The target is a bacterial STAS domain-containing protein.

Target sequence: MSQFKFMSYERQGDGLCLRFKNLRPSELEIQDSFQEIKKIIADEKANKVALSLGPNMECMYSVFLGKIISLQRQLNDLGGKLAVCHVSPQVKSIFAACKLDDRFCFTEDFPSALLALNK

Starting binder sequence: NEEENKLIELFVNLAFVLKEEGLPKEEVKDILKELVKQIKSKENLAFLRKVLIKRVKQEPDPEISKEVISILIEVIVEHIKSKQ

Modelled complex:
């Protein structure tokens, strides 16, 4: 269960809910976190993922944004979907600066994300 | 200023991360085009160069660095031309 250092997760039906254990990760911790996410997705054979960015995640947003974009592409290639929840206004504005805010499914919480993932 | 410095860091670092993840050049350019519009001060070019040099030193694959440099130059040049 806690074999992963940076991510915790829970399977909820067809969905995979992911949380960061550290909400102030370094650049290397972000990279390691997303390597763990890839492993968890593979181990669970999941293609519908809800990723929580909260509460109040503070990080190097350039690395973080790039990794989230890559994760979405990976899940789309698997025929699945990414929903992102617990997104602060600051983080949402960064997505908007790249005109990416309408390319992602943003929801308030995991229940809303799981509903969005099954549509 | 500090907000533009953060945007410049995002501009450079995001380009590297997206190329490392395998995104095609044109998709990376499309994402970066919107960011460059928010970088208004020409005085920040010195800071951009500093950020770029530091990030190139961290990148183990020189072909990624070459592609990113090409992308950043194209985005900046196209942005400058669009203002004329």
């Amino acid at each position: 269960m806690s074999q992963f250092k940076f991510m915790s997760y829970e399977r909820q039906g067809d969905g995979l809910c992911l949380r960061f254990k550290n909400l102030r990760p370094s650049e290397l911790e972000i990279q390691d976190s997303f390597q763990e996410i890839k492993k968890i997705i593979a181990d669970e054979k999941a293609n519908k993922v809800a990723l929580s960015l909260g509460p109040n995640m503070e990080c190097m947003y350039s690395v973080f944004l790039g990794k989230i974009i890559s994760l979405q592409r990976q899940l789309n290639d698997l025929g699945g979907k990414l929903a992102v929840c617990h997104v602060s206004p600051q983080v949402k504005s960064i997505f908007a600066a790249c005109k990416l805010d309408d390319r992602f499914c943003f929801t308030e919480d995991f229940p809303s994300a799981l509903l969005a993932l099954n549509k | 200023n500090e907000e533009e410095n953060k945007l410049i860091e995002l501009f450079v670092n995001l380009a590297f991360v997206l190329k490392e993840e395998g995104l095609p050049k044109e998709e990376v350019k499309d994402i970066l085009k919107e960011l460059v519009k928010q970088i208004k001060s020409k005085e920040n070019l010195a800071f951009l160069r500093k950020v770029l040099i530091k990030r190139v030193k961290q990148e183990p694959d020189p072909e990624i660095s070459k592609e990113v440099i090409s992308i950043l130059i194209e985005v900046i040049v196209e942005h400058i031309k669009s203002k004329q």

All structures and binding effects described here are computational predictions, not laboratory measurements.

The first step makes the changes K6I, I31V and E34D in the binder, and given these, the model expects diminished binding. In the starting design, K6 in helix 1 has no lasting contact with the target, while in helix 2, I31 packs against the target's L100 and E34 against its C98 and K99. The variant cannot be placed on the target with confidence, so its contacts are unknown. Both helix 2 changes shorten a contacting side chain, which may loosen the fit, but this step cannot separate their effects from that of K6I. The starting design remains the incumbent, the best design so far and the basis for the next change.

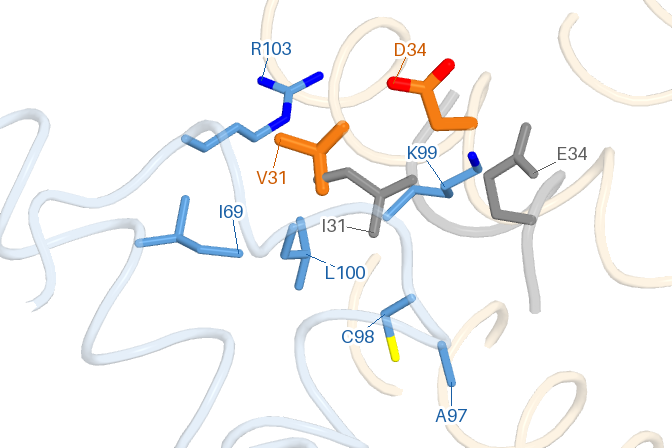
I31V and E34D near target residues C98, K99 and L100, with old side chains in gray, new ones in orange and the target's residues in blue. Here and below, any dashes link polar atoms that lie close in one sampled model; a bond that most other predictions lack is treated as absent in the text.

The second step combines E9I, L23A and E27N. All told, this variant is predicted to bind the target far more weakly. The binder's E9, in helix 1, lies outside the interface, but L23 in the following loop and E27 in helix 2 both pack against the target's R73, and E27 forms a salt bridge with it. Again no reliable pose emerges. Alanine offers little surface to the arginine's long side chain and asparagine has no charge to pair with it, so a lost hold on R73 is a plausible cause, though none of the changes is isolated.

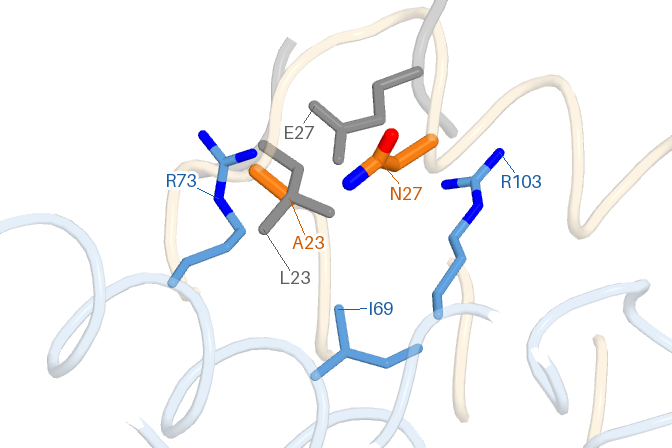
E27N and L23A near target residues I69, R73 and R103, with the variant laid onto the earlier design's pose.

The third step tests E34D alone, and its predicted effect on binding is essentially null. The shorter aspartate keeps the negative charge and still rests against the target's K99, but no longer reaches C98. Meanwhile the binder's L10 gains a contact with the target's L65. E34D by itself is therefore insufficient to explain the first step's loss. The incumbent stays.

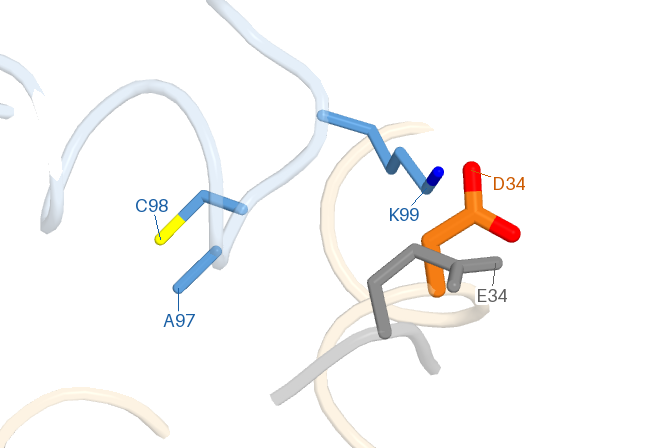
E34D beside target residues A97, C98 and K99.

Under E9F, the fourth step, modelled binding to the target is about the same. Neither the glutamate nor the phenylalanine at this helix 1 position makes a steady contact, so the ring has no target surface to bury itself against. The change is not kept.

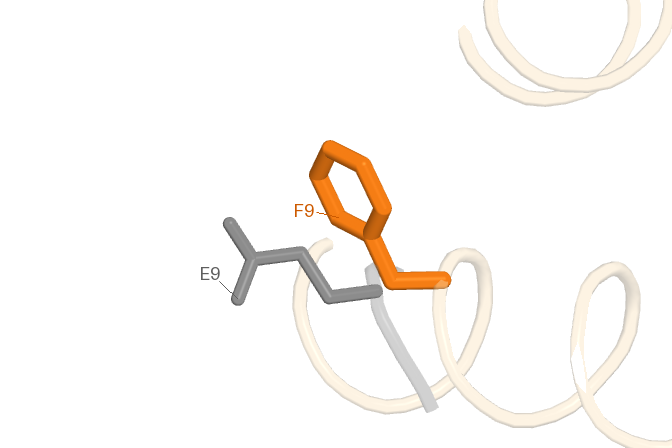
E9F, with no target residue close enough to be drawn.

The fifth step gives the L35M variant, which is predicted to be a stronger binder than the incumbent. In helix 2 of the binder, leucine packs against the target's C98, whereas methionine reaches L100 as well. Its longer, unbranched side chain may adapt more easily to this nonpolar patch. The effects also spread: the binder's L7 now meets the target's A97, the binder's Q38 stops packing there, and the binder's D30 forms a salt bridge with the target's R103. The gain may owe something to this wider adjustment. L35M is carried forward.

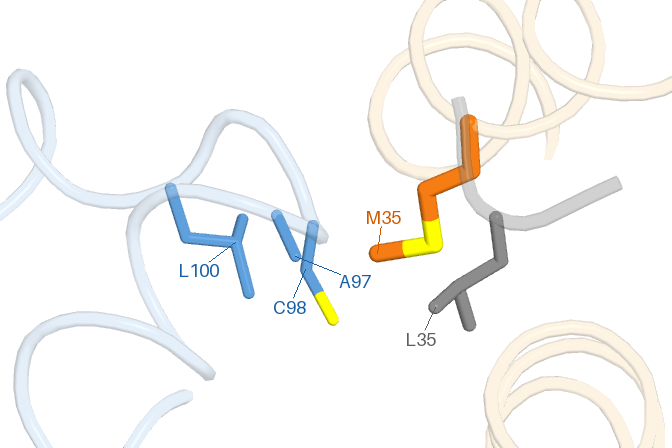
L35M beside target residues A97, C98 and L100.

The sixth step, L23F with M35F and Q58K, is worth a look because it impairs predicted binding. In the binder's loop, F23 covers more of the target than leucine does, adding I69 and S70 to the contact with R73. In helix 2, however, F35 gives up methionine's contacts with the target's C98 and L100, and the binder's L18 also loses touch with the target's G66. Position 58, in helix 3, stays clear of the target with either residue. A rigid ring may suit position 35 less well than an aliphatic chain, but the combined step leaves that unproven. None of these changes is kept.

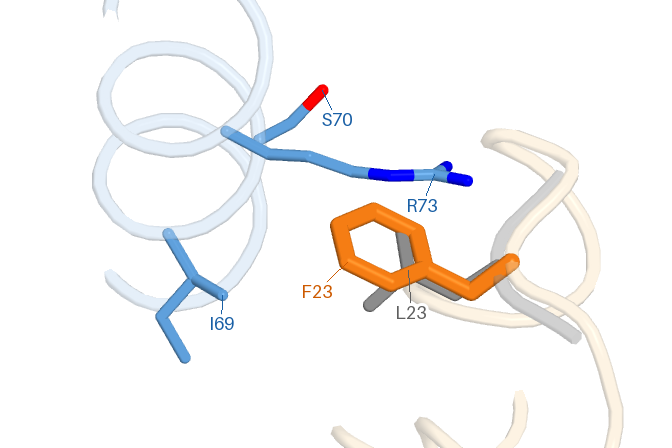
L23F beside target residues I69, S70 and R73.

Given L10I, the seventh step, the model expects improved binding. In the incumbent, this helix 1 leucine touches the target's S62 and C98, and isoleucine keeps only C98. The binder's I31 gains packing against the target's R103, while its M35 loses L100. The contacts alone do not explain the gain. Isoleucine is as large and hydrophobic as leucine but branches closer to the backbone, which may let the helices settle differently on the target. L10I joins L35M in the incumbent.

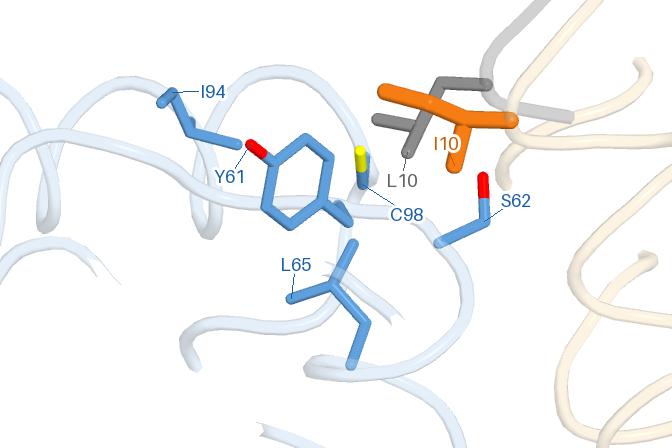
L10I among target residues Y61, S62, L65, I94 and C98.

The eighth step is E21Q, and all told, the variant is computed to bind the target far more weakly. The binder's E21, in helix 1, forms salt bridges with the target's K38 and K67, packs against K67 and S70, and hydrogen bonds to S70. Glutamine keeps the hydrogen bond and the packing on K67, but being neutral it cannot form the salt bridges. The binder's V17 also loses the target's G66, and its I31 loses R103. Because the two side chains are almost the same shape, the large loss points to the negative charge as what this lysine-bearing patch needs. E21 stays.

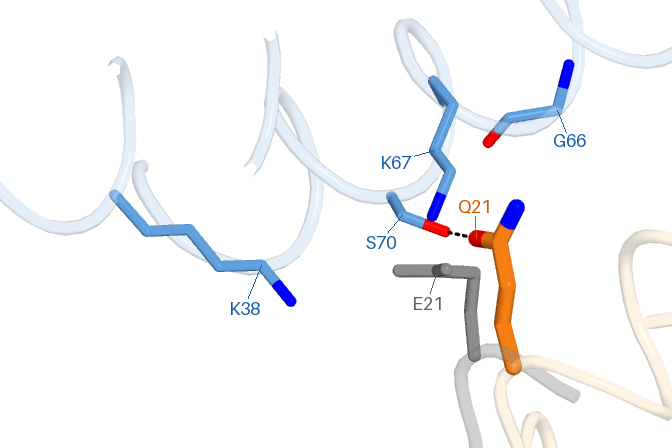
E21Q beside target residues K38, G66, K67 and S70.

The ninth step is L48A, whose predicted effect on binding is negligible. This position in the binder's helix 3 does not engage the target before or after, so trimming the side chain removes nothing from the interface. The incumbent is unchanged.

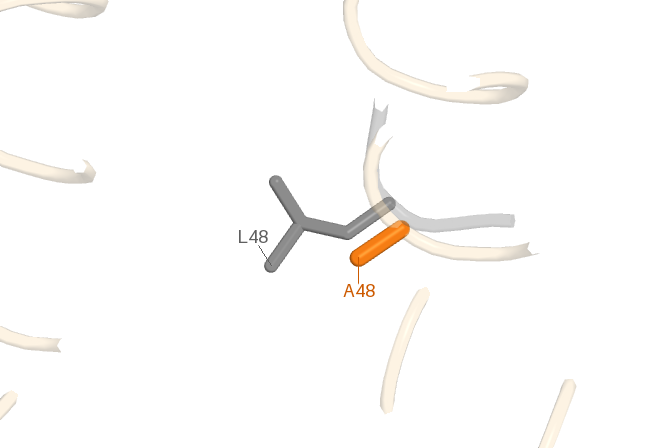
L48A, with no target residue near enough to be drawn.

Under E34R, the tenth step, predicted binding is largely unaffected. Like glutamate, arginine at this helix 2 position packs against the target's K99, and it adds a hydrogen bond to the backbone of K99 and a salt bridge with the target's D102. At the same time, the binder's D30 loses its salt bridge with the target's R103, so gain and loss may cancel. With glutamate, aspartate and arginine all tolerated, position 34 appears to need no particular charge. E34 is retained.

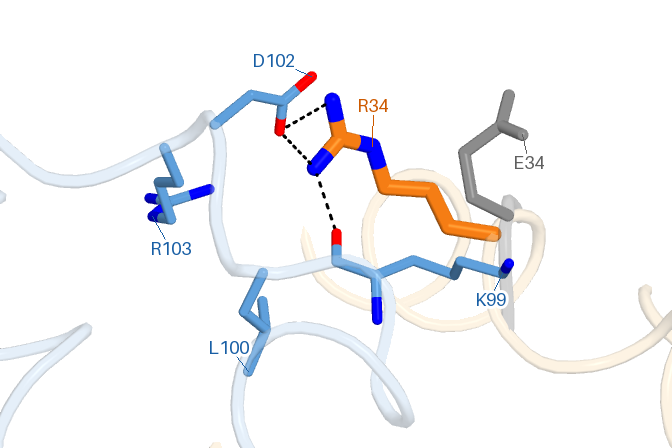
E34R beside target residues K99, L100, D102 and R103.

The eleventh step gives the D30Y variant, a weaker binder than the incumbent by prediction. In helix 2, the binder's D30 holds the target's R103 through a salt bridge and a backbone hydrogen bond. Tyrosine loses these and hydrogen bonds to the backbone of the target's K99 instead. Other contacts shift too: the binder's I10 trades packing on C98 for a backbone hydrogen bond to S62, its F11 and L23 pick up C98 and S70 respectively, and its E27 and I31 stop packing on R73 and I69. The bulky, neutral ring seems to unsettle the interface without making up for the lost pairing with R103. D30 stays.

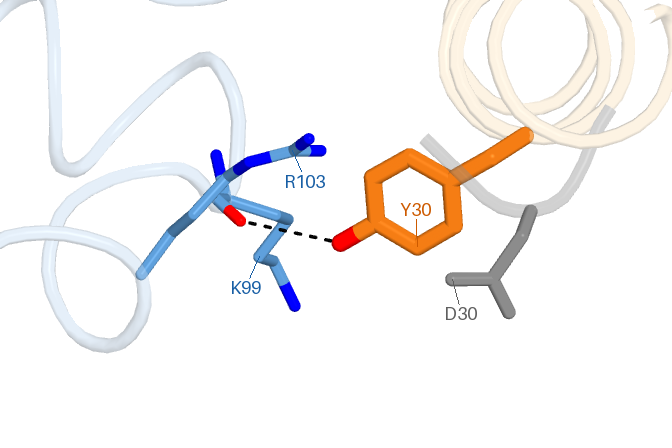
D30Y beside target residues K99 and R103.

The twelfth step brings together L7F, E21F and I31L, and it merits attention because it severely impairs modelled binding. In the incumbent, L7 packs against the target's A97, E21 pairs with its K38 and K67, and I31 lies against its I69 and R103. The variant yields no trustworthy pose. Removing the charge at position 21 could be enough, judging by E21Q, although the larger ring at 7 and the altered branching at 31 may contribute. All three changes are dropped.

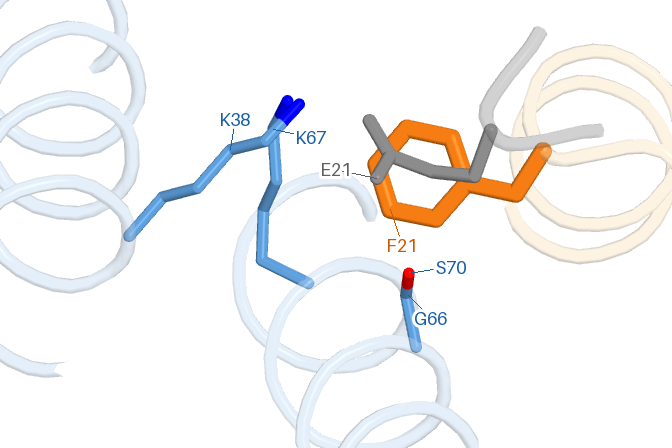
E21F beside target residues K38, G66, K67 and S70.

Given L7V, L14V and D30E, the thirteenth step, the model expects binding to diminish. In helix 1, V7 keeps the target's A97 and adds C98, but V14 touches only G66, where leucine reaches the hydrophobic L65 and I69. In helix 2, E30 has aspartate's charge yet makes no lasting contact, so the link to the target's R103 disappears. The binder's I10 gains packing on the target's S62 and L65, and its N13 a hydrogen bond to S62, evidently without compensating. Too short a side chain at 14 or too long a one at 30 could each explain the loss. The incumbent stands.

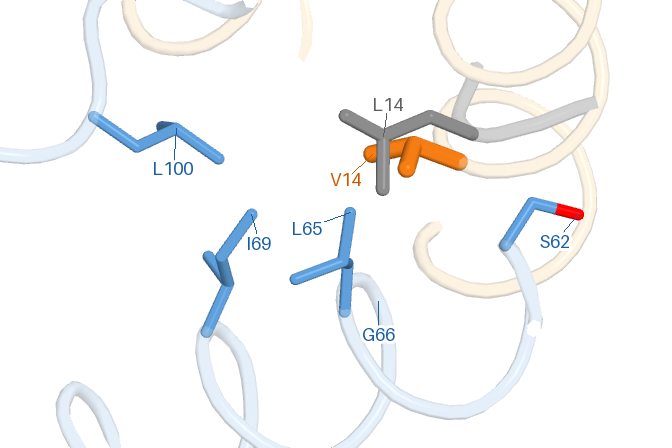
L14V among target residues S62, L65, G66, I69 and L100.

The fourteenth step combines S41T, L48A and K83L. All told, this variant is predicted to bind the target more strongly. The changes lie in a loop, helix 3 and helix 4 of the binder, respectively, and none of these positions holds a contact with the target before or after. Contacts therefore offer no explanation, though an indirect effect on the binder's fold is possible. L48A alone is neutral in the ninth step, which suggests a role for the other changes or for the combination. All three are carried forward.

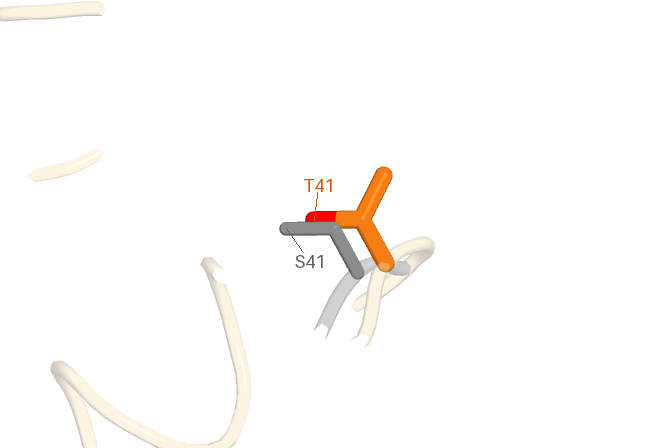
S41T, with no target residue close enough to be drawn.

The fifteenth step is D61N, and its computed effect on binding is close to nil. It removes a negative charge from a binder loop that makes no steady contact with the target either way. Unlike the similar acid-to-amide change E21Q, it has no salt bridge with the target to lose. It is not kept.

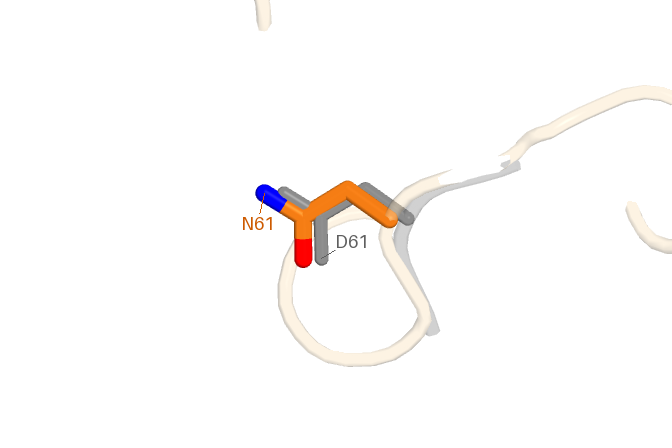
D61N, with no target residue near enough to be drawn.

Under E3L, the sixteenth step, expected binding is much as before. Near the start of the binder's helix 1, neither glutamate nor leucine engages the target, so the added hydrophobic surface finds no partner. The incumbent stays.

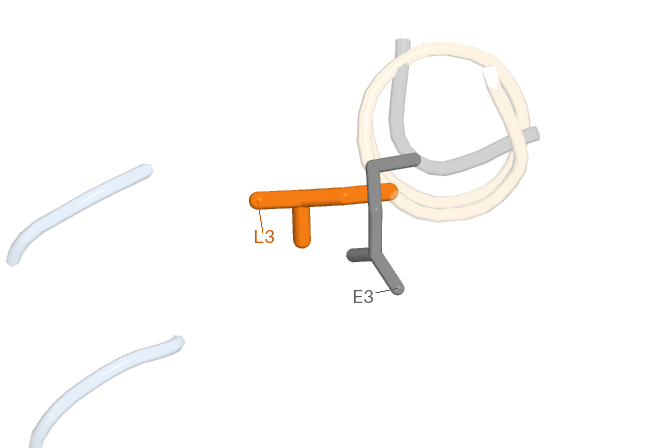
E3L, with no target residue close enough to be drawn.

The best design overall carries L10I, L35M, S41T, L48A and K83L. It is predicted to bind far better than the starting design, and its interface is modelled with confidence.

Final binder sequence: NEEENKLIEIFVNLAFVLKEEGLPKEEVKDILKEMVKQIKTKENLAFARKVLIKRVKQEPDPEISKEVISILIEVIVEHIKSLQ

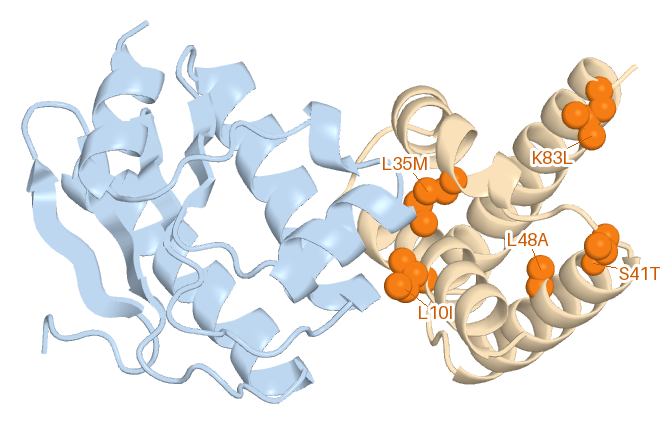
The whole final complex, with the target in pale blue, the binder in pale orange and the side chains that differ from the start as orange spheres.

Against this target, the predictions favor a binder whose first two helices present an aliphatic surface bordered by acidic residues. In helix 1, L7 and I10 meet the target's A97 and C98, while L14, V17 and L18 cover its V63, L65, G66 and I69. In helix 2, I31 lies against the target's I69 and R103, and M35 against its C98. Isoleucine at 10 and methionine at 35 are each favored over leucine, so shape appears to matter as well as hydrophobicity.

The clearest preference is for glutamate at binder position 21, facing the target's K67 and S70. Aspartate is favored at 30, opposite the target's R103. The binder's L23 and E27 supply nonpolar packing and a negative charge for the target's R73, although they are tested only in combinations. Position 34, beside the target's K99, accepts either charge.

The predictions argue against neutralizing the binder's E21 or placing tyrosine at 30. Less certainly, since these changes come in groups, they argue against shortening L14, L23 or I31, removing the charge of E27, lengthening D30 or placing a ring at 35. Away from the interface, single changes make little predicted difference, though one combination helps for reasons the contacts do not reveal.